# Tuning a minibinder against an archaeal histone

The target was a histone family protein from Archaea: MPQQRKTHIIPRAPVARILLRAGAERVSKDAVSTFSEVLQELGEQIAQKASRIARHSGRKTVHEEDIKLAAK

The starting design was a 76-residue minibinder: SKKAEEKAAAKLAELLAEMKEEVVEIVIKVFKKNDDDDDDDEEIVEEINEELEPAAERYFKKFEKIVDEADKEAKS

A model of the two together, with the target as the first chain:
């Protein structure tokens, strides 16, 4: 159940493939929304990882270094 | 036409790297802005997404321009 719901209707892993397909025809609002969702998921994952890194280090405050480490 | 596709692929790779760097910068900005304990994780994520929405639109226009230029070169 979580694995199927997690993948969504439009897979996010092949962002470049989706963007290339959109460029073969005129770009629609749906293609822009899909691109935005991929960026938002990336930002959410980085933020969540950075919060876990700070907590693991015994801190409440997320530091810039936590965020950079989470983005690696 | 093969050269045009390789050139476009290189530009797309650079664009994706630029996008990741901006996402990181936005996340840093939002955490610095919300340094107190009043905000929960969902509010922080919402603010990140609000900052990302106009950025995604800008990057999509750059992507579209790269692909359009490659298509024009392939037809020439």
């Amino acid at each position: 159940m979580p694995q199927q719901r997690k993948t969504h209707i439009i897979p996010r892993a092949p962002v470049a493939r989706i963007l290339l397909r959109a460029g073969a025809e005129r770009v629609s609002k749906d293609a822009v929304s899909t691109f935005s969702e991929v960026l938002q998921e990336l930002g959410e994952q980085i933020a969540q990882k950075a919060s876990r890194i700070a907590r693991h280090s015994g801190r409440k405050t997320v530091h810039e270094e936590d965020i950079k480490l989470a983005a690696k | 036409s093969k050269k045009a596709e390789e050139k476009a692929a290189a530009k797309l790779a650079e664009l994706l790297a630029e996008m990741k760097e901006e996402v990181v910068e936005i996340v840093i900005k939002v955490f610095k802005k919300n340094d107190d304990d009043d905000d929960d994780d969902e509010e922080i994520v919402e603010e990140i997404n609000e900052e990302l929405e106009p950025a995604a639109e800008r990057y999509f226009k750059k992507f579209e321009k790269i692909v359009d230029e490659a298509d024009k070169e392939a037809k020439s």

The site was mostly helical. It offered hydrophobic surface around target Phe35, Leu39, Leu42, Ala47 and Ile67, along with charged side chains such as target Glu44, Arg55 and Glu64. The binder met it with two helices. Below, target residues are always labelled as such, and all others belong to the binder.

All structures and binding effects here were computed and would need confirming by experiment. Each round was compared with the working design, the best one up to that point, and its swaps were kept only where stated.

## Round 1: Position 32

Bearing arginine in place of Lys32, the binder was predicted to bind with about the same strength. The lysine, on the first helix, formed a salt bridge with target Glu64, and so did the arginine. Either positive side chain apparently served.

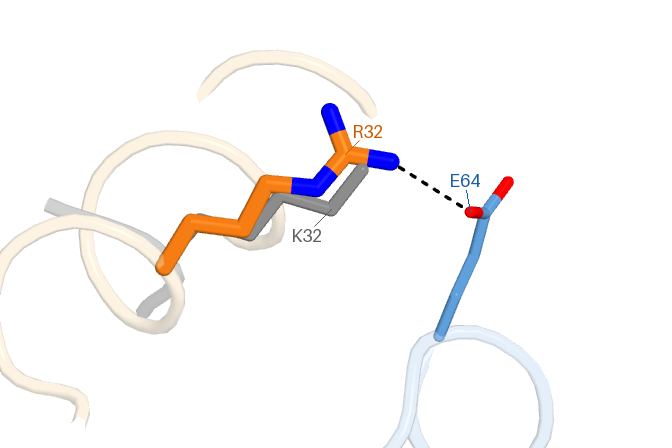
Arginine in place of Lys32 beside target Glu64, with the old side chain gray, the new one orange and the target blue. Only one of the repeated predictions is pictured each time, with dashes for its possible hydrogen bonds; only those that persist from model to model count as bonds in the text.

## Round 2: Position 45

With isoleucine in place of Val45, predicted binding was better than that of the working design. Both side chains rested against target Glu44 from the second helix, and Lys20 gained a contact with target Leu42. Isoleucine's extra carbon may have covered the nonpolar stem of the glutamate more fully. The swap was kept.

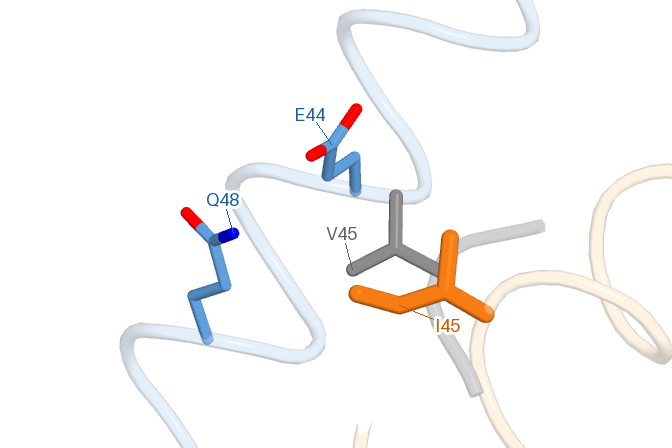
Isoleucine in place of Val45, with target Glu44 and Gln48.

## Round 3: Position 63

With methionine in place of Phe63, modelled binding was about the same as for the working design. Like the ring before it, this flexible second-helix side chain lay against target Leu19 and Phe35. Elsewhere, Asn49 gained a hydrogen bond to target Glu44, while Lys20 lost its contact with target Leu42.

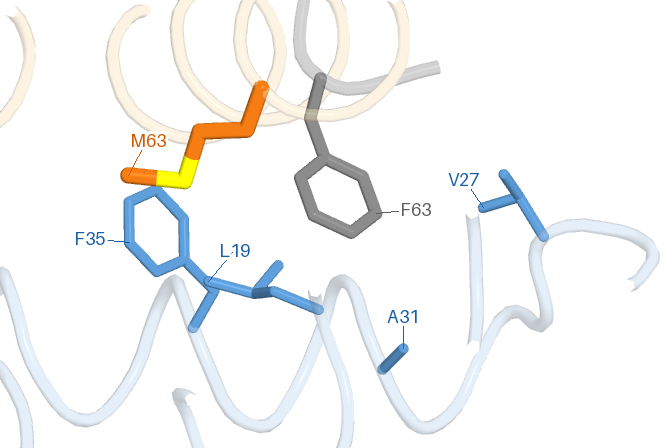
Methionine in place of Phe63, with target Leu19, Val27, Ala31 and Phe35.

## Round 4: Positions 31 and 63

The variant with leucine in place of Phe31 and methionine in place of Phe63 was expected to bind far less avidly. Phe31, on the first helix, had nestled against target Ala47, Val62 and Ile67, whereas the variant could not be placed reliably. Since the methionine alone had been tolerated, losing the ring at position 31 was the likely cause.

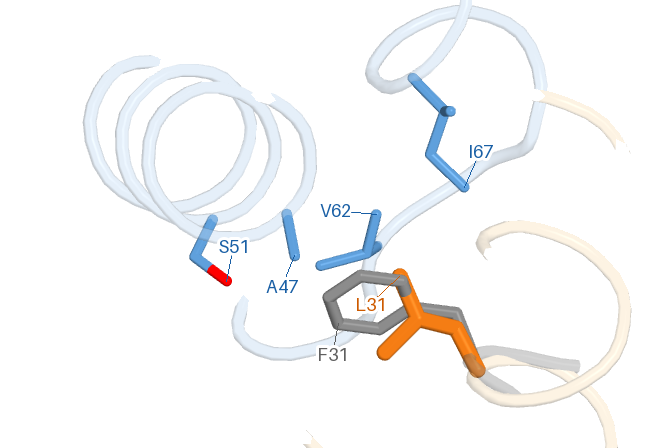
Leucine in place of Phe31, with target Ala47, Ser51, Val62 and Ile67.

## Round 5: Position 27

Swapped into the working design, serine in place of Val27 impaired predicted binding. The valine, on the first helix, had touched target Ile46, Ala47 and Ile67. No trustworthy arrangement emerged with serine, whose small polar side chain probably suited this greasy patch poorly.

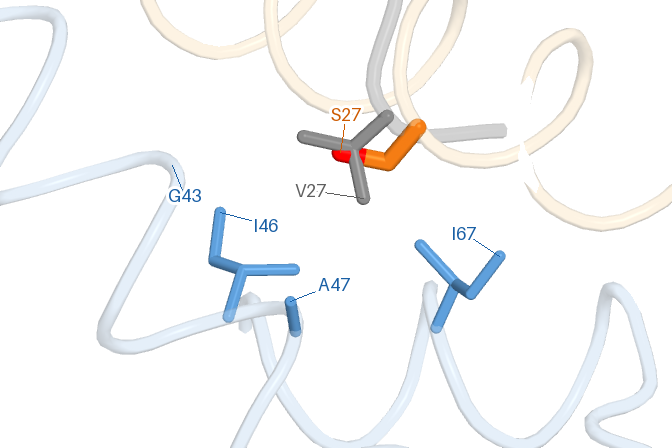
Serine in place of Val27, with target Gly43, Ile46, Ala47 and Ile67.

## Round 6: Positions 27 and 55

With serine in place of Val27 and phenylalanine in place of Ala55, computed affinity was reduced. Ala55, on the second helix, had only grazed target Leu39. A larger hydrophobic group there did not make up for the serine, and the binder's placement was again uncertain.

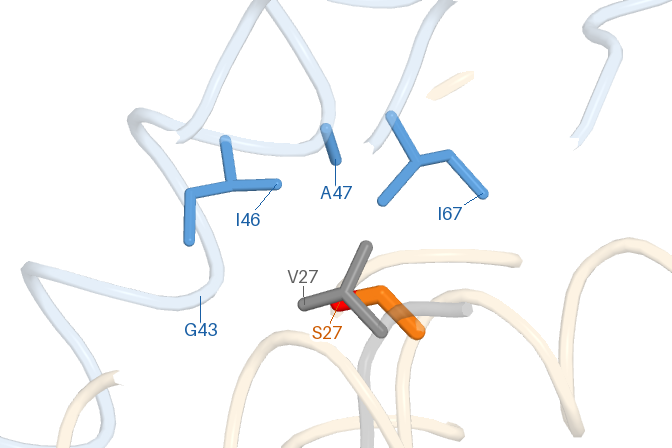
Serine in place of Val27, shown among target Gly43, Ile46, Ala47 and Ile67.

## Round 7: Position 31

Bearing alanine in place of Phe31, the binder was predicted to bind less strongly. There was no dependable complex to inspect, but a methyl group presumably could not fill the ring's space against target Ala47, Val62 and Ile67.

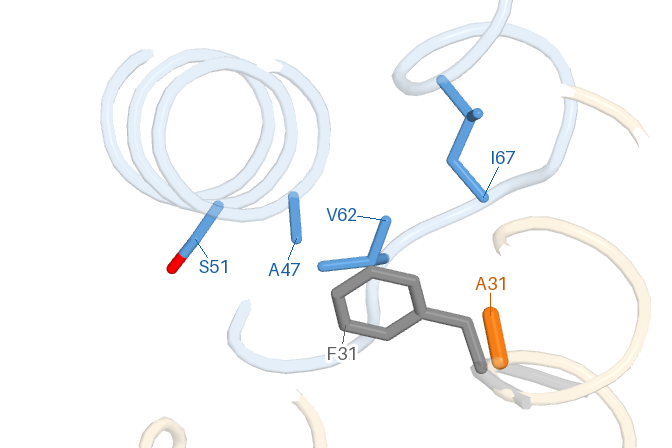
Alanine in place of Phe31, with target Ala47, Ser51, Val62 and Ile67.

## Round 8: Positions 16 and 64

With alanine in place of Leu16 and methionine in place of Glu64, predicted binding was on par with that of the working design. The binder shifted on the target, but neither position, one on each helix, held a lasting contact before or after. That may explain the tolerance.

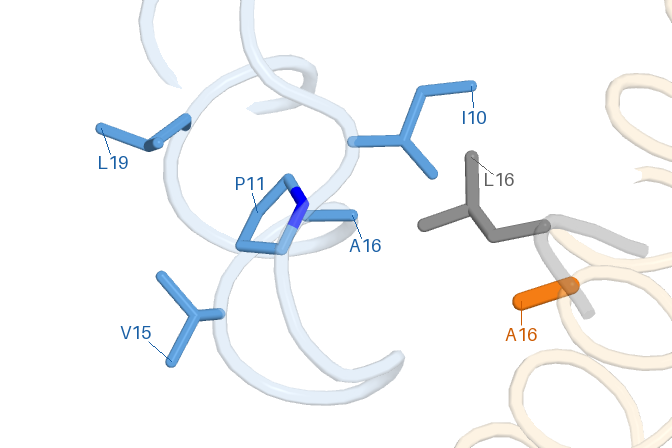
Alanine in place of Leu16, with target Ile10, Pro11, Val15, Ala16 and Leu19.

## Round 9: Positions 31 and 35

With tryptophan in place of Phe31 and glycine in place of Asp35, modelled binding was weaker. Asp35, in a loop, had only brushed target Thr61, and the variant had no well-defined placement. Tryptophan may have crowded the phenylalanine's niche, or glycine may have loosened the loop; the round could not separate the two.

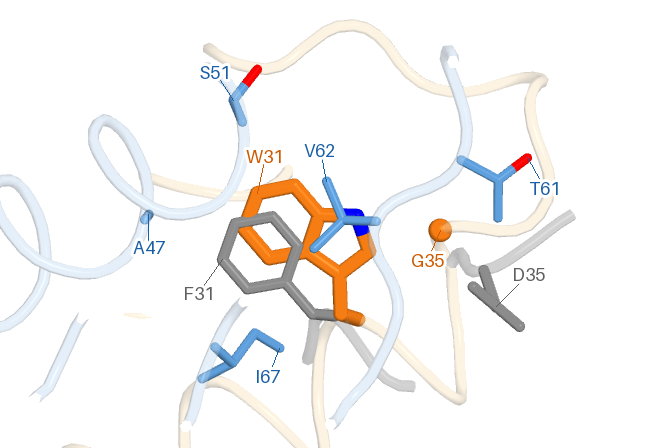
Tryptophan in place of Phe31 and glycine in place of Asp35, with target Ala47, Ser51, Thr61, Val62 and Ile67.

## Round 10: Positions 16 and 49

The variant with alanine in place of Leu16 and lysine in place of Asn49 was expected to bind more avidly. Asn49, on the second helix, had leaned on target Gln40. Lysine kept that contact, added a backbone hydrogen bond there, and lay against target Glu44, forming a salt bridge. Ala16 just reached target Ile10, while Ile45 and Ile48 picked up target Gln48 and Gly43, respectively. Charge pairing was a plausible explanation, but neither swap was tried alone. Both were kept.

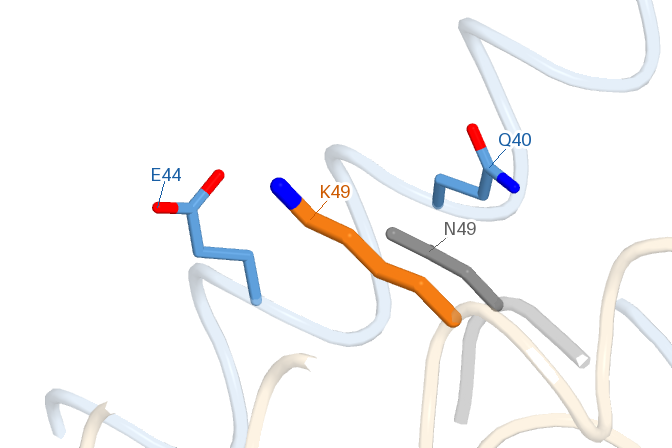
Lysine in place of Asn49, with target Gln40 and Glu44.

## Round 11: Position 63

Swapped into the working design, tyrosine in place of Phe63 greatly boosted predicted binding. Phenylalanine had touched target Leu19 and Phe35, whereas tyrosine here touched only the latter. The binder shifted, with Asp41 gaining a hydrogen bond to target Ser51 and Tyr59 settling against target Leu39. Tyrosine's own contacts did not explain the gain, which may have come from this repositioning. The swap was kept.

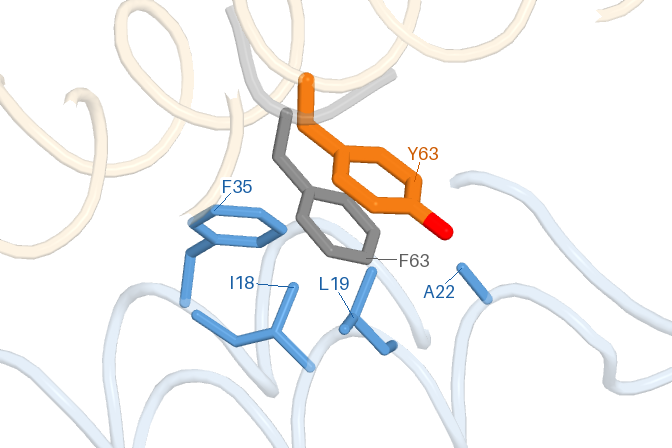
Tyrosine in place of Phe63, with target Ile18, Leu19, Ala22 and Phe35.

## Round 12: Positions 25, 56, 57 and 60

This round put aspartate in place of Glu25, glycine in place of Ala56, and alanine in place of both Glu57 and Phe60. Computed affinity improved.

Position 25 stayed out of contact, and position 57 still skimmed target Val32. Ala56 had pressed on target Phe35 and Ser36, which glycine touched only lightly. Ala60 retained the ring's contacts with target Val32 and Phe35 but lost target Ala31. Leu52 gained target Gln40, Glu64 gained target Val27, and Glu53 traded hydrogen bonds to target Ser36 and Gln40 for a backbone one with that serine. Smaller side chains may have let the second helix settle differently, though no single swap could be credited. All four were kept.

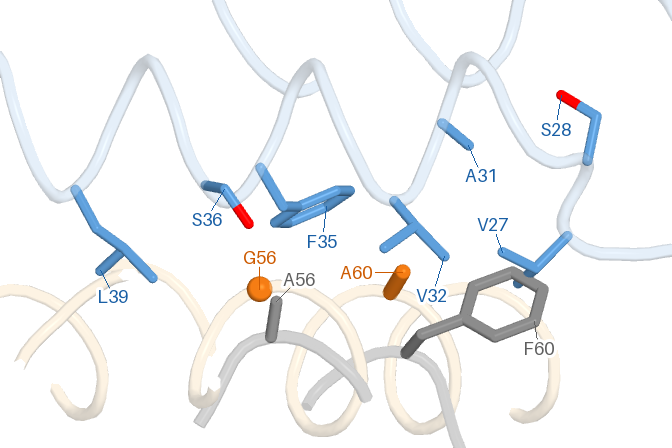
Alanine in place of Phe60 and glycine in place of Ala56, with target residues including Ala31, Val32, Phe35 and Ser36.

## Round 13: Position 67

Bearing isoleucine in place of Val67, the binder was predicted to bind with essentially unchanged strength. Neither side chain, late in the second helix, held on to the target. The hydrogen bond from Asp41 to target Ser51 disappeared without evident cost.

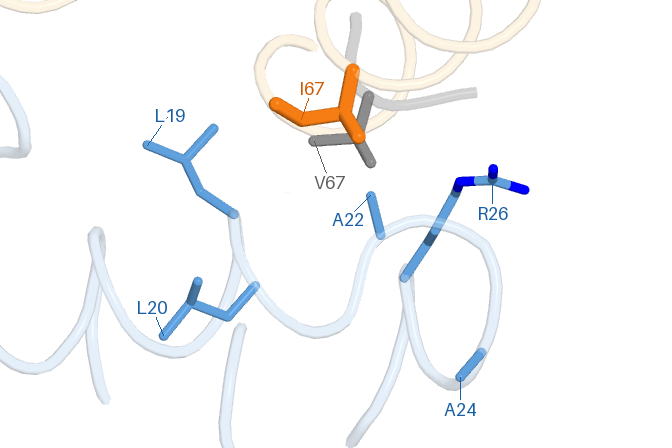
Isoleucine in place of Val67, with target Leu19, Leu20, Ala22, Ala24 and Arg26.

## Round 14: Positions 31 and 52

With alanine in place of Phe31 and threonine in place of Leu52, predicted binding was far worse than that of the working design. No reliable complex emerged. The alanine had already hurt an earlier design in round 7. The shorter, more polar threonine may also have given up Leu52's contacts with target Leu39 and Gln40, but its share was unknown.

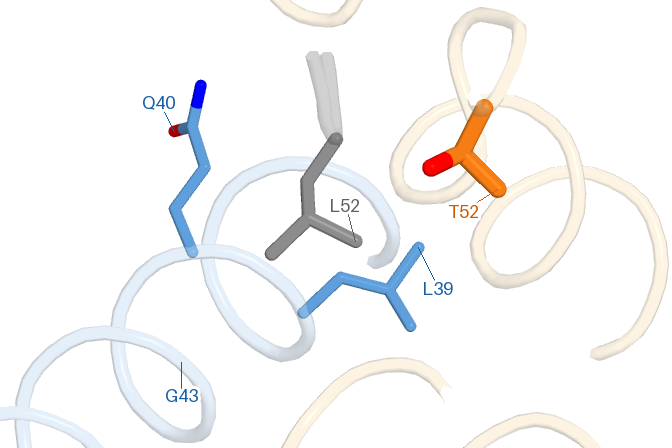
Threonine in place of Leu52, overlaid on the working design's pose, with target Leu39, Gln40 and Gly43.

## Round 15: Positions 5, 31, 63 and 67

With methionine in place of Glu5, tyrosine in place of Phe31, valine in place of Tyr63 and isoleucine in place of Val67, modelled binding was far weaker.

The contacts did little to explain this. Position 5 stayed clear of the target, and Tyr31 kept the phenylalanine's partners. Tyr63 had by now touched both target Leu19 and Phe35; valine kept these and added target Val27. Ile67 reached target Gly23, while Ile45 lost target Gln48. A hydroxyl in hydrophobic surroundings at position 31, or the missing ring at 63, might have been responsible.

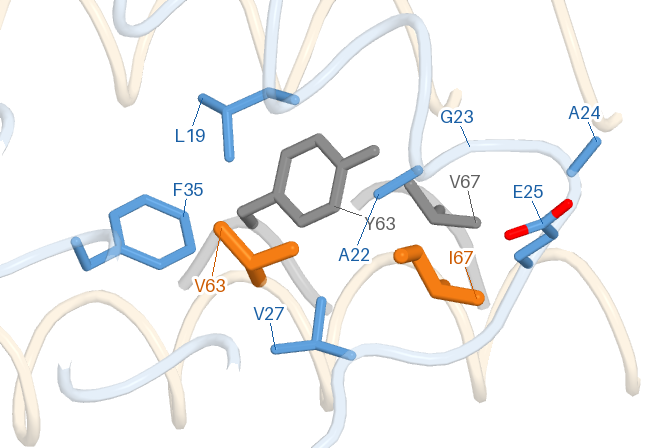
Valine in place of Tyr63 and isoleucine in place of Val67, with target residues including Leu19, Gly23, Val27 and Phe35.

## Round 16: Position 10

The variant with lysine in place of Ala10 was expected to bind about as well as the working design. This first-helix position made no stable contact with either side chain. Asp41 again lost its hydrogen bond to target Ser51, suggesting that the bond mattered little.

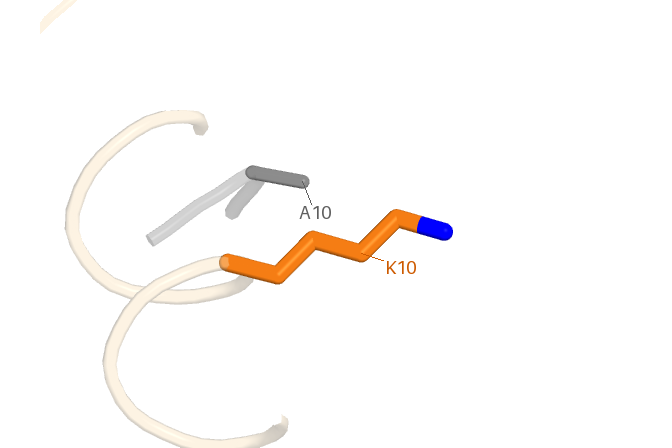
Lysine in place of Ala10, with no target residue near enough to draw.

## Round 17: Positions 5, 9, 59 and 68

Swapped in together, valine in place of Glu5, tyrosine in place of Ala9, tryptophan in place of Tyr59 and valine in place of Asp68 impaired predicted binding. Of the previously unengaged positions, Tyr9 met target Arg12, Val68 grazed target Ala24 and Val5 stayed free. Ala16 also settled onto target Ile10. However, Tyr59 had rested on target Phe35 and Leu39, which the bulkier tryptophan hardly touched. That loss may have outweighed the additions, though it was not tested separately.

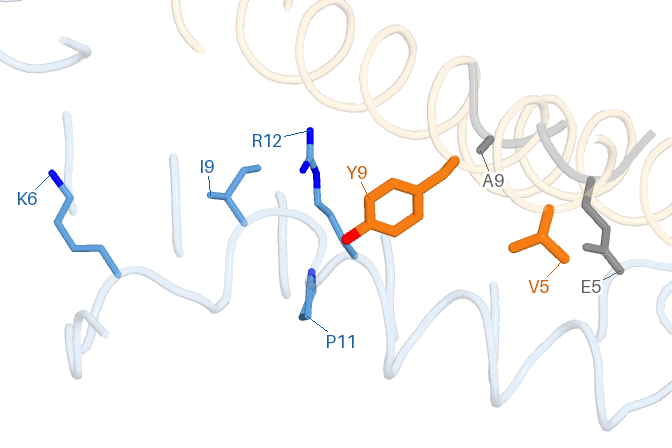
Tyrosine in place of Ala9 and valine in place of Glu5, with target Lys6, Ile9, Pro11 and Arg12.

## The resulting design and what this target wants

The best design was the one from round 12: SKKAEEKAAAKLAELAAEMKEEVVDIVIKVFKKNDDDDDDDEEIIEEIKEELEPAGARYAKKYEKIVDEADKEAKS

It carried Ala16, Asp25, Ile45, Lys49, Gly56, Ala57, Ala60 and Tyr63. It was predicted to bind far better than the start, with a confidently modelled interface.

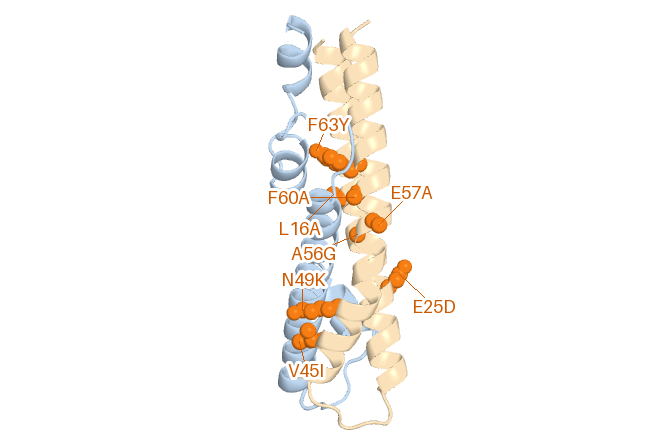
The final complex, with the target pale blue, the binder pale orange and side chains that differ from the start as orange spheres.

On the first helix, the predictions favored phenylalanine at 31 and a hydrophobic valine at 27, both against target Ala47 and Ile67. Met19, Val23 and Ile28 extended this nonpolar face, though they were never varied. Either lysine or arginine at 32 paired with target Glu64.

On the second helix, they favored isoleucine at 45 and especially tyrosine at 63, beside target Phe35. Lysine at 49, facing target Glu44, and small residues at 56, 57 and 60 were supported only as parts of combined swaps. Leu52 and Tyr59 covered target Leu39, and the combinations that replaced them fared worse in the models.

The predictions argued against serine at 27 and against shrinking Phe31; larger rings at 31 also appeared only in losing combinations. Swaps confined to positions without lasting contacts, such as 10 and 67, brought no predicted benefit.